Client: The target is 5-formyltetrahydrofolate cyclo-ligase from Cyanophyceae.

Target sequence: MSTTLKQQLRKEFLGRRAHSTPEQWQKKSQQIRNNLRNFPLLQQAKTVLTYLSFKQEPDLSPLYDEIKTNWGIPRCAGKNLTWHHWGQPLHQGKYGILEPRQDTPQINSTEVDLILIPALACDSWGYRLGYGGGYYDRLLSAPEWQNITTVGIIFHDAYVDELPHDSWDIPLHYIITDKDEIKIPCVTD

Starting minibinder: MKIPENFKKNLTEEQLKRLRRYVKRLKKKGGIVVGLEDRFYFKDPKTDELLKADIDGIKKLISQ

The two are predicted to dock like this:
């Protein structure tokens, strides 16, 4: 797949996101949190990897103190992510994203039940359009992460029928939006 | 392929039929189609050219 199409789509979805008002963003984020509260796999999970909002991603952070699970937050470590327990002090890291300090306790992949993954867009096949840094692509391609259930978190207007993808891209198991919980049949069956 | 609601609302049934046929033919030869609420992106597998079309562009595309 040409990187030109992915680049144009990233610009398109970032632009759409930037036109949302703070009120719309907060309301849709609340709806996503409601759908997550009712998601059986989250209700059963002991350890969940999640994210801190960047560039108007859905805000899930009220859940991290509300739902009693072991939440993990990412830190950029070169080209890869390390995962650290929620509730530790945060500082401003790469691109101004809040992240845990390197020396805070890490979460091992063997402990993880779910990964909540932000994206610019997702499609009906479970493929996602990311920001272009490749962090989640590298994470999900690693053997120790391949069997962990993944959930894309997007606003409904970024859920499309089909996105461009490469043969090595790893599809998500679920997508949760402000309107729907979507199970990806070709991945979960 | 699901057609976005904005296009269903603004195209006739005959136009929708032609659009679905165009999409089907492009995909059959390995092309890529991405539909957003206000535009489509089409990529022909034999060229690097990317066609994007809003509602008026779609009407023009399928009338040929």
């Amino acid at each position: 797949m040409s990187t030109t199409l992915k680049q144009q789509l990233r610009k398109e979805f970032l632009g759409r996101r930037a036109h949302s008002t703070p009120e719309q963003w907060q309301k849709k984020s609340q709806q996503i949190r409601n759908n997550l509260r009712n998601f059986p796999l989250l209700q059963q999970a002991k350890t969940v990897l999640t994210y801190l909002s960047f560039k108007q991603e859905p805000d899930l952070s009220p859940l991290y103190d509300e739902i009693k699970t072991n939440w993990g937050i990412p830190r950029c470590a070169g080209k890869n992510l390390t995962w650290h327990h929620w509730g530790q002090p945060l500082h401003q890291g790469k691109y101004g994203i809040l992240e845990p300090r390197q020396d805070t306790p890490q979460i091992n992949s063997t402990e993880v039940d779910l990964i909540l993954i932000p994206a610019l867009a997702c499609d009906s096949w479970g493929y996602r359009l990311g920001y272009g840094g490749g962090y989640y692509d590298r994470l999900l391609s690693a053997p120790e992460w391949q069997n962990i259930t993944t959930v894309g978190i997007i606003f409904h207007d970024a859920y499309v029928d089909e996105l461009p993808h490469d043969s090595w891209d790893i599809p998500l198991h679920y997508i949760i939006t402000d309107k729907d919980e979507i199970k990806i049949p070709c991945v979960t069956d | 392929m699901k057609i976005p609601e904005n296009f269903k609302k603004n195209l006739t049934e005959e136009q929708l039929k032609r659009l679905r046929r165009y999409v089907k033919r492009l995909k059959k030869k390995g092309g890529i189609v991405v539909g957003l609420e206000d535009r489509f992106y089409f990529k022909d597998p034999k060229t690097d050219e990317l066609l994007k079309a809003d509602i008026d562009g779609i009407k023009k595309l399928i009338s040929q």

Consultant: Every structure here is predicted, and each verdict on binding is computed from the modelled interface rather than measured.

Client: What does K27N, in the binder's second helix, do?

Consultant: It lowers predicted affinity. K27 forms a salt bridge with target E162, and with the shorter, neutral asparagine the binder cannot be placed reliably. Losing that charge pair is a plausible cause. The starting design remains the incumbent, the best so far.

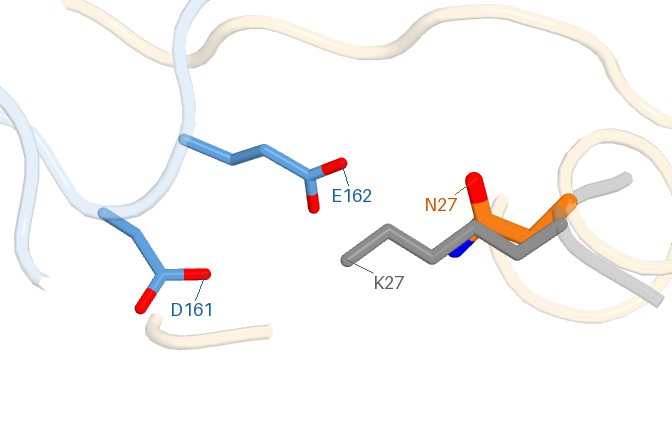
K27N is shown near target D161 and E162, with the old side chain gray, the new one orange and target residues blue. Each close-up shows one of several predicted models, with close polar atoms joined by dashes; the discussion ignores those that don't recur across predictions.

Client: How about L36T in the first strand with K43Y in the second?

Consultant: This variant is a better predicted binder, so both swaps carry forward. L36 lies against target E12, F13 and R16, while the smaller threonine meets F13 and V160. Y43 reaches target L5, where lysine has no steady partner.

Hydrogen bonds also appear from binder Y41 to target R16, from binder D48 to target T4, and between the backbones of binder G35 and target D161. Binder K2 and Y41 lose contact with target D161 and L9, respectively. Neither swap can take sole credit.

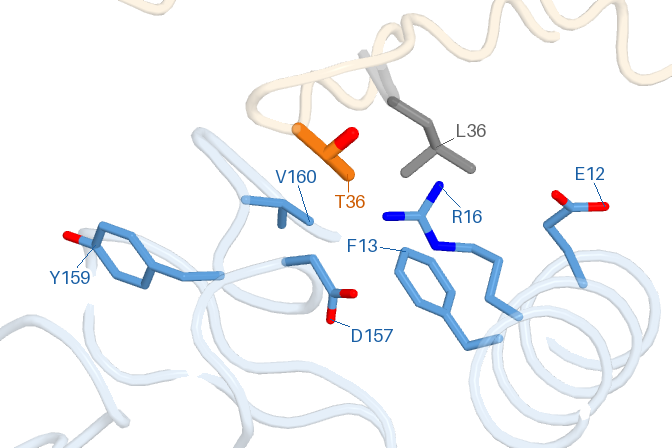
L36T is shown among target E12, F13, R16 and V160.

Client: And T36L together with D38Q in the loop and Y41K in the second strand?

Consultant: The calculation strongly disfavors them, and yields no dependable arrangement. In the incumbent, binder D38 pairs with target R16, and binder Y41 hydrogen-bonds to target E12 and R16. Removing an acid and adding a lysine near that arginine may be costly, though the restored leucine could contribute.

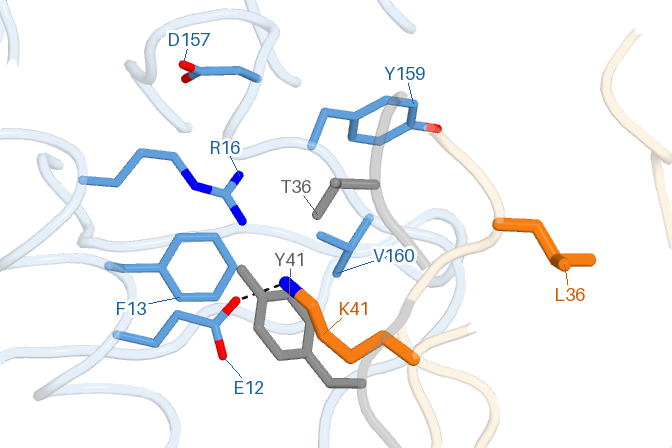
Y41K and T36L appear with target E12, F13, R16 and V160.

Client: What about Y43H alone?

Consultant: Predicted affinity is about the same, and Y43 stays. Either ring rests on target L5. The backbone bond between binder G35 and target D161 disappears, while other contacts form, including binder Y41 with target L9, so the changes may offset each other.

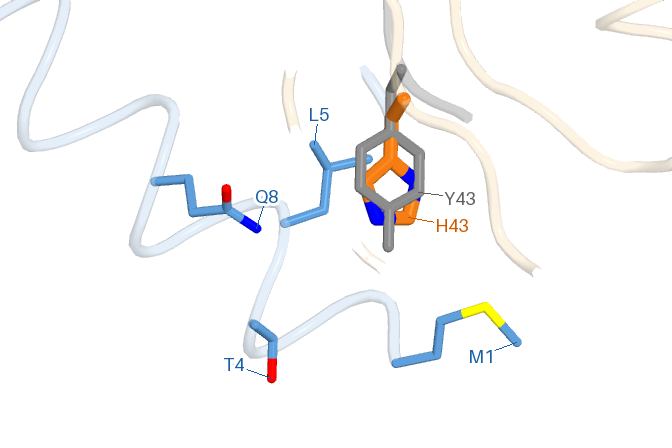
Y43H is drawn beside target T4, L5 and Q8.

Client: What if R39D reverses a charge in the second strand?

Consultant: That swap is favored by the calculation and joins the incumbent. R39 puts a positive charge close to target R16, whereas aspartate forms a salt bridge with it. Turning repulsion into attraction probably explains the gain, even though binder D38 gives up its own bridge and binder K52 now sits near that arginine.

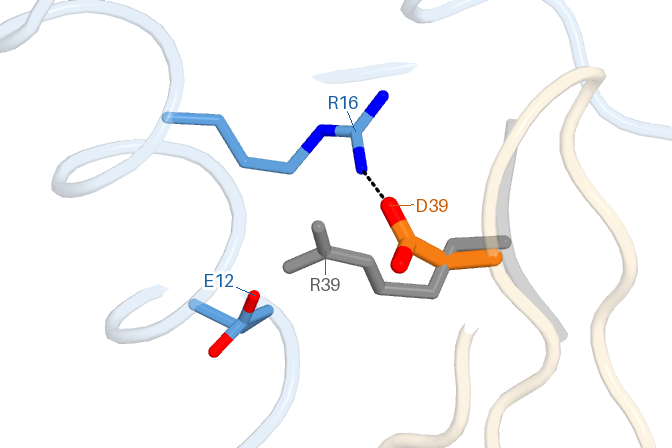
R39D is shown with target E12 and R16.

Client: How do G35A in the first strand, E37P in the loop and E49R in the third strand fare?

Consultant: Predicted affinity is much higher, and all three are kept. E37 has a salt bridge to target K179; proline instead nestles against target H156 and D157. A35 preserves glycine's backbone bonds to target D161, and binder position 49 only grazes target Q8 either way. Alanine and proline both restrict the backbone and might steady this stretch, but their effects are not separated.

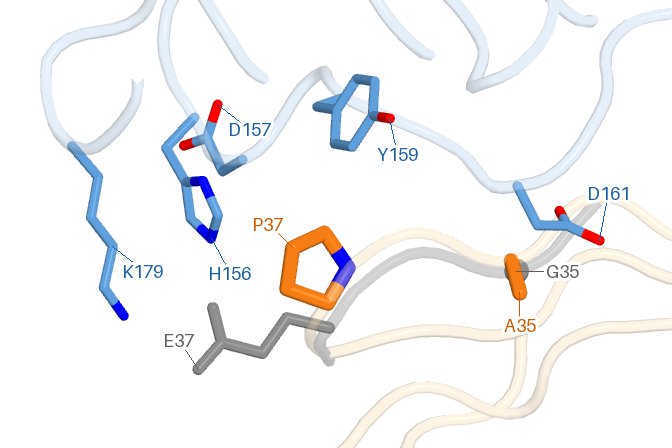
G35A and E37P appear with target H156, D157, D161 and K179.

Client: What comes of M1I at the binder's N-terminus plus D48Y in the third strand?

Consultant: The result is a poorer predicted binder. Y48 retains the backbone hydrogen bond to target Q8 but loses aspartate's side-chain bonds to target T4 and Q8. Binder residue 1 merely brushes target D161 in both designs, so the lost bonds are the likelier cause.

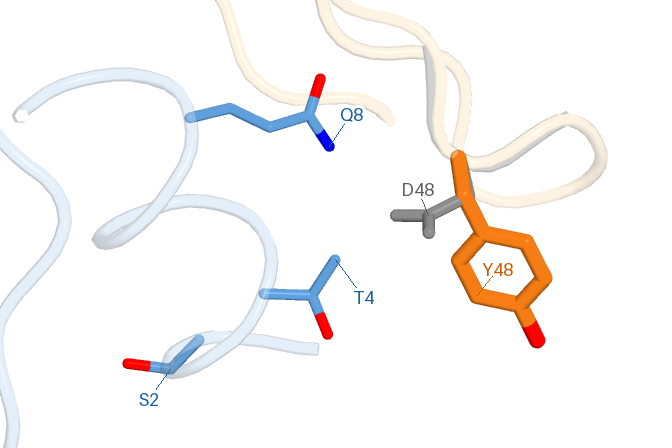
D48Y is drawn near target S2, T4 and Q8.

Client: Suppose the swaps are P37R, Y43N and, in the third strand, K52E.

Consultant: Predicted affinity is far lower. R37 gains a salt bridge to target D157 but crowds the like-charged target R16. N43 still touches target L5 and hydrogen-bonds to S2, while E52 forfeits lysine's bridge to target E12. The binder also shifts, and its A35 loses the backbone bonds to target D161. The new polar contacts apparently cannot make up for the losses.

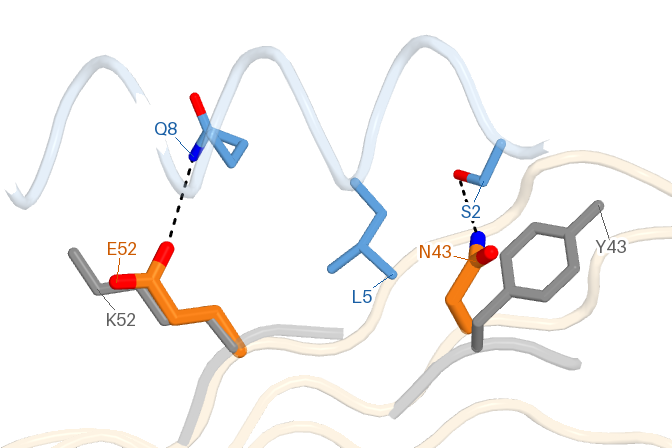
Y43N and K52E are shown with target S2, L5 and Q8, the old binder overlaid on the new pose.

Client: And R20E in the second helix, I32T in the first strand and D48E?

Consultant: The calculation has no real preference, so the incumbent stands. Binder position 20 has no stable partner, and T32 meets target L5 as isoleucine does. E48 keeps only the backbone bond to target Q8, just as tyrosine does. Those side-chain bonds may therefore be dispensable, with negative charge or tyrosine's bulk mattering more.

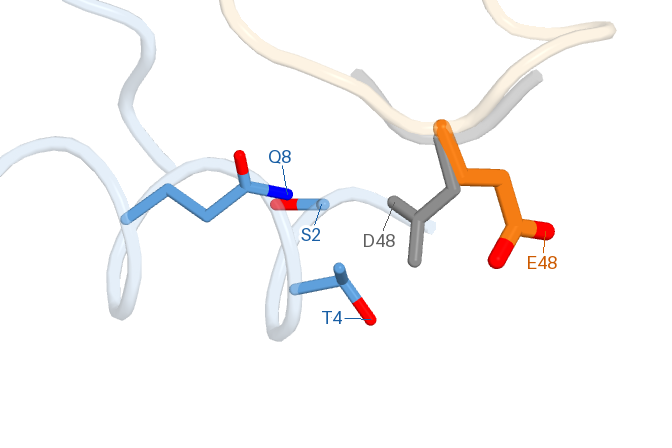
D48E appears beside target S2, T4 and Q8.

Client: What happens with M1Y, L50E and K52A?

Consultant: This variant is heavily disfavored by the calculation, with no trustworthy placement. In the incumbent's third strand, L50 lies against target Q8 and L9, and K52 pairs with target E12. Burying an acid beside a leucine while removing a salt bridge could explain it.

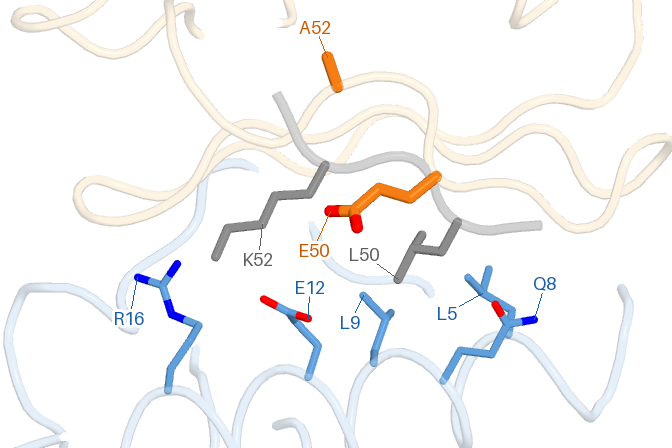
L50E and K52A are laid onto the incumbent's pose near target Q8, L9, E12 and R16.

Client: How about V23I in the second helix with R49K?

Consultant: Predicted affinity is essentially unchanged, and neither is adopted. Binder position 23 makes no lasting target contact, and either basic residue at 49 only skims target Q8.

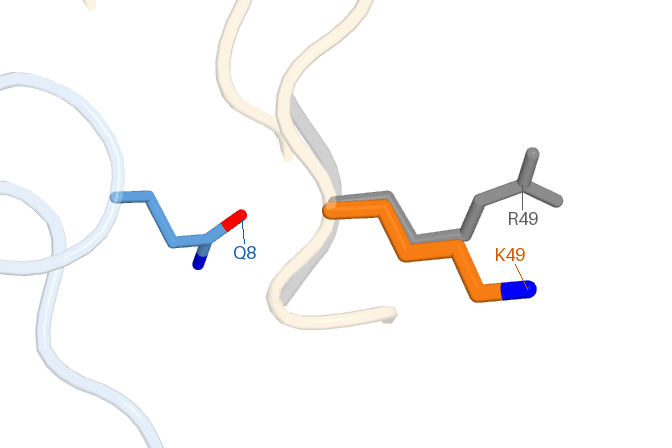
R49K is shown with target Q8.

Client: What about V34L in the first strand, with D48K and K52A?

Consultant: They make a much poorer predicted binder. L34 keeps valine's contacts with target L9 and V160 and adds L163. However, K48 lacks aspartate's side-chain hydrogen bonds, and target E12 loses both its bridge to binder K52 and its hydrogen bond to binder Y41. The polar losses may dominate, though leucine is not tested alone.

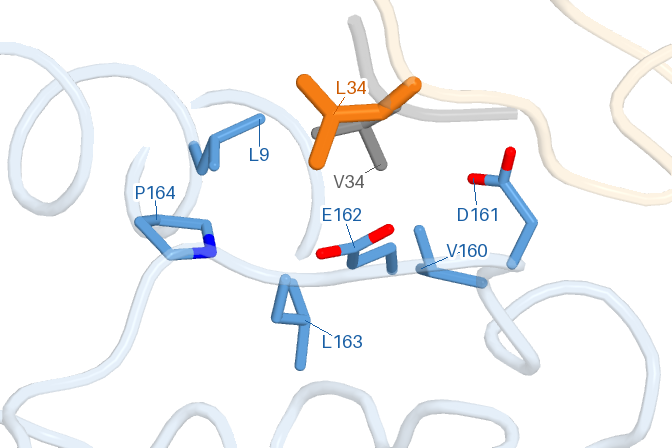
V34L is drawn among target L9, V160 and L163.

Client: Where do D39E, Y41D and R49K lead?

Consultant: To far lower predicted affinity, without a credible bound structure. R49K appears harmless alongside V23I, which points to the other swaps. D41 would replace the ring bonded to target E12 and R16 with an acid near E12, and the longer E39 might fit target R16 less well.

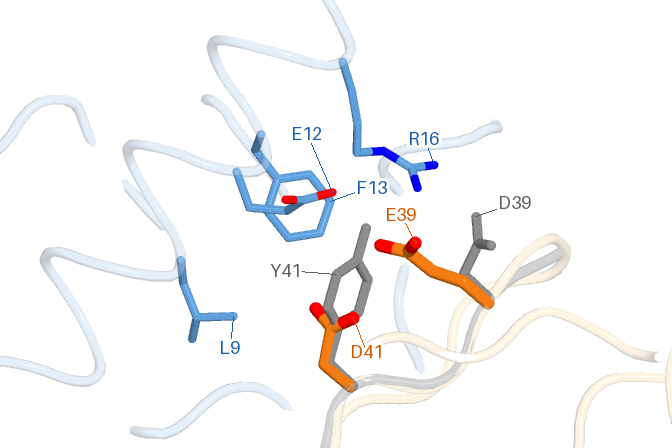
Y41D and D39E are laid onto the incumbent's pose beside target L9, E12, F13 and R16.

Client: And Y41D paired with T36K?

Consultant: The calculation disfavors this pair by a wide margin. K36 keeps threonine's contacts with target F13 and V160 and bridges to E12, but brings positive charge near target R16. D41 loses tyrosine's hydrogen bonds and, along with binder D39, sits close to the acidic target E12. Repulsion and lost bonds probably outweigh the new bridge.

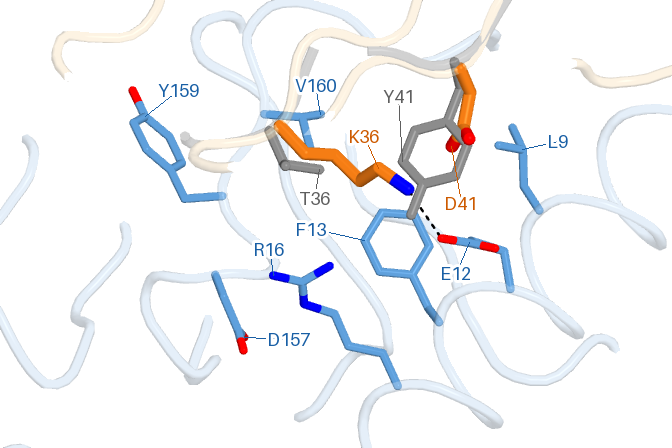
T36K and Y41D appear with target E12, F13, R16 and V160.

Client: What do I32K, A35W and L50V give?

Consultant: A far poorer predicted binder, whose position on the target is uncertain. The incumbent's I32 and L50 cover target L5 and L9, which a charged lysine and a shorter valine may do less well. Tryptophan could also obstruct the backbone pairing with target D161.

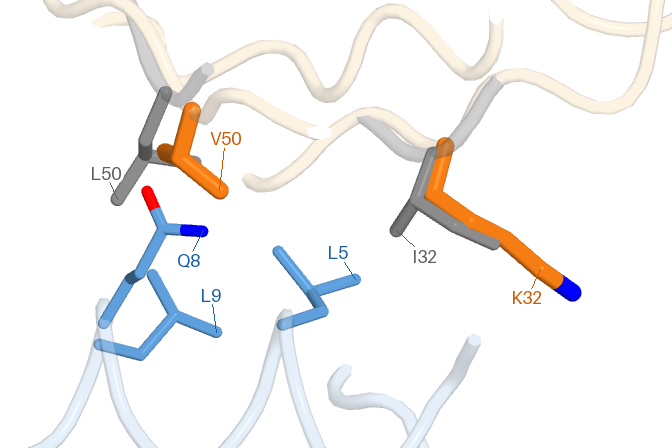
L50V and I32K are shown near target L5, Q8 and L9.

Client: How does A35L with Y41N and Y43H compare?

Consultant: Predicted affinity is much lower, and no reliable complex emerges to explain why. Y43H alone is neutral, so suspicion falls on added bulk at binder position 35, beside target D161, or on losing the reach of binder Y41 to target E12 and R16.

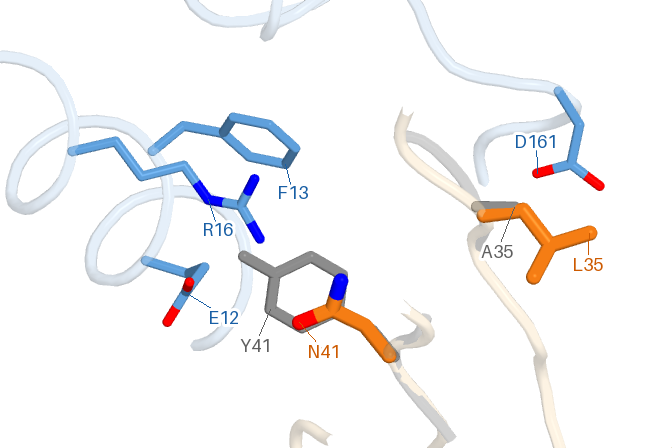
A35L and Y41N are drawn with target E12, F13, R16 and D161.

Client: Which design comes out best overall?

Consultant: The one carrying G35A, L36T, E37P, R39D, K43Y and E49R. It is a far better predicted binder than the start, with a confidently modelled interface.

Its sequence: MKIPENFKKNLTEEQLKRLRRYVKRLKKKGGIVVATPDDFYFYDPKTDRLLKADIDGIKKLISQ

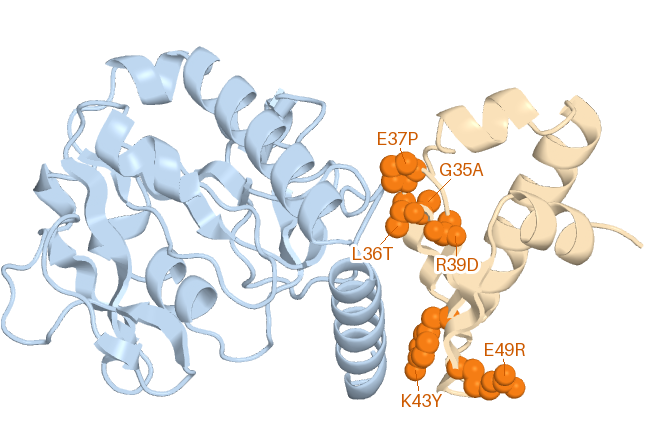
The whole complex shows the target in pale blue and the binder in pale orange, with side chains that differ from the start as orange spheres.

Client: So what does this target want from a binder?

Consultant: The predictions favor a sheet that covers the target's hydrophobic residues: binder I32 and Y43 on target L5, binder V34 and L50 on target L9, and a compact threonine at 36 on target F13 and V160. Histidine at 43 and threonine at 32 appear tolerated. They also favor a small residue at 35, pairing its backbone with target D161, together with proline at 37 against target H156 and D157.

Around the target's E12 and R16, the preferred binder has aspartate at 39 for the arginine, lysine at 52 for the glutamate, and tyrosine at 41 bonding to both. An acid suits binder position 48, near target T4 and Q8.

The calculations argue against positive charge at 39, bulk at 35, charge at 50, and replacing Y41 or K52. Only the first warning rests on an isolated swap; the others are inferred from combinations.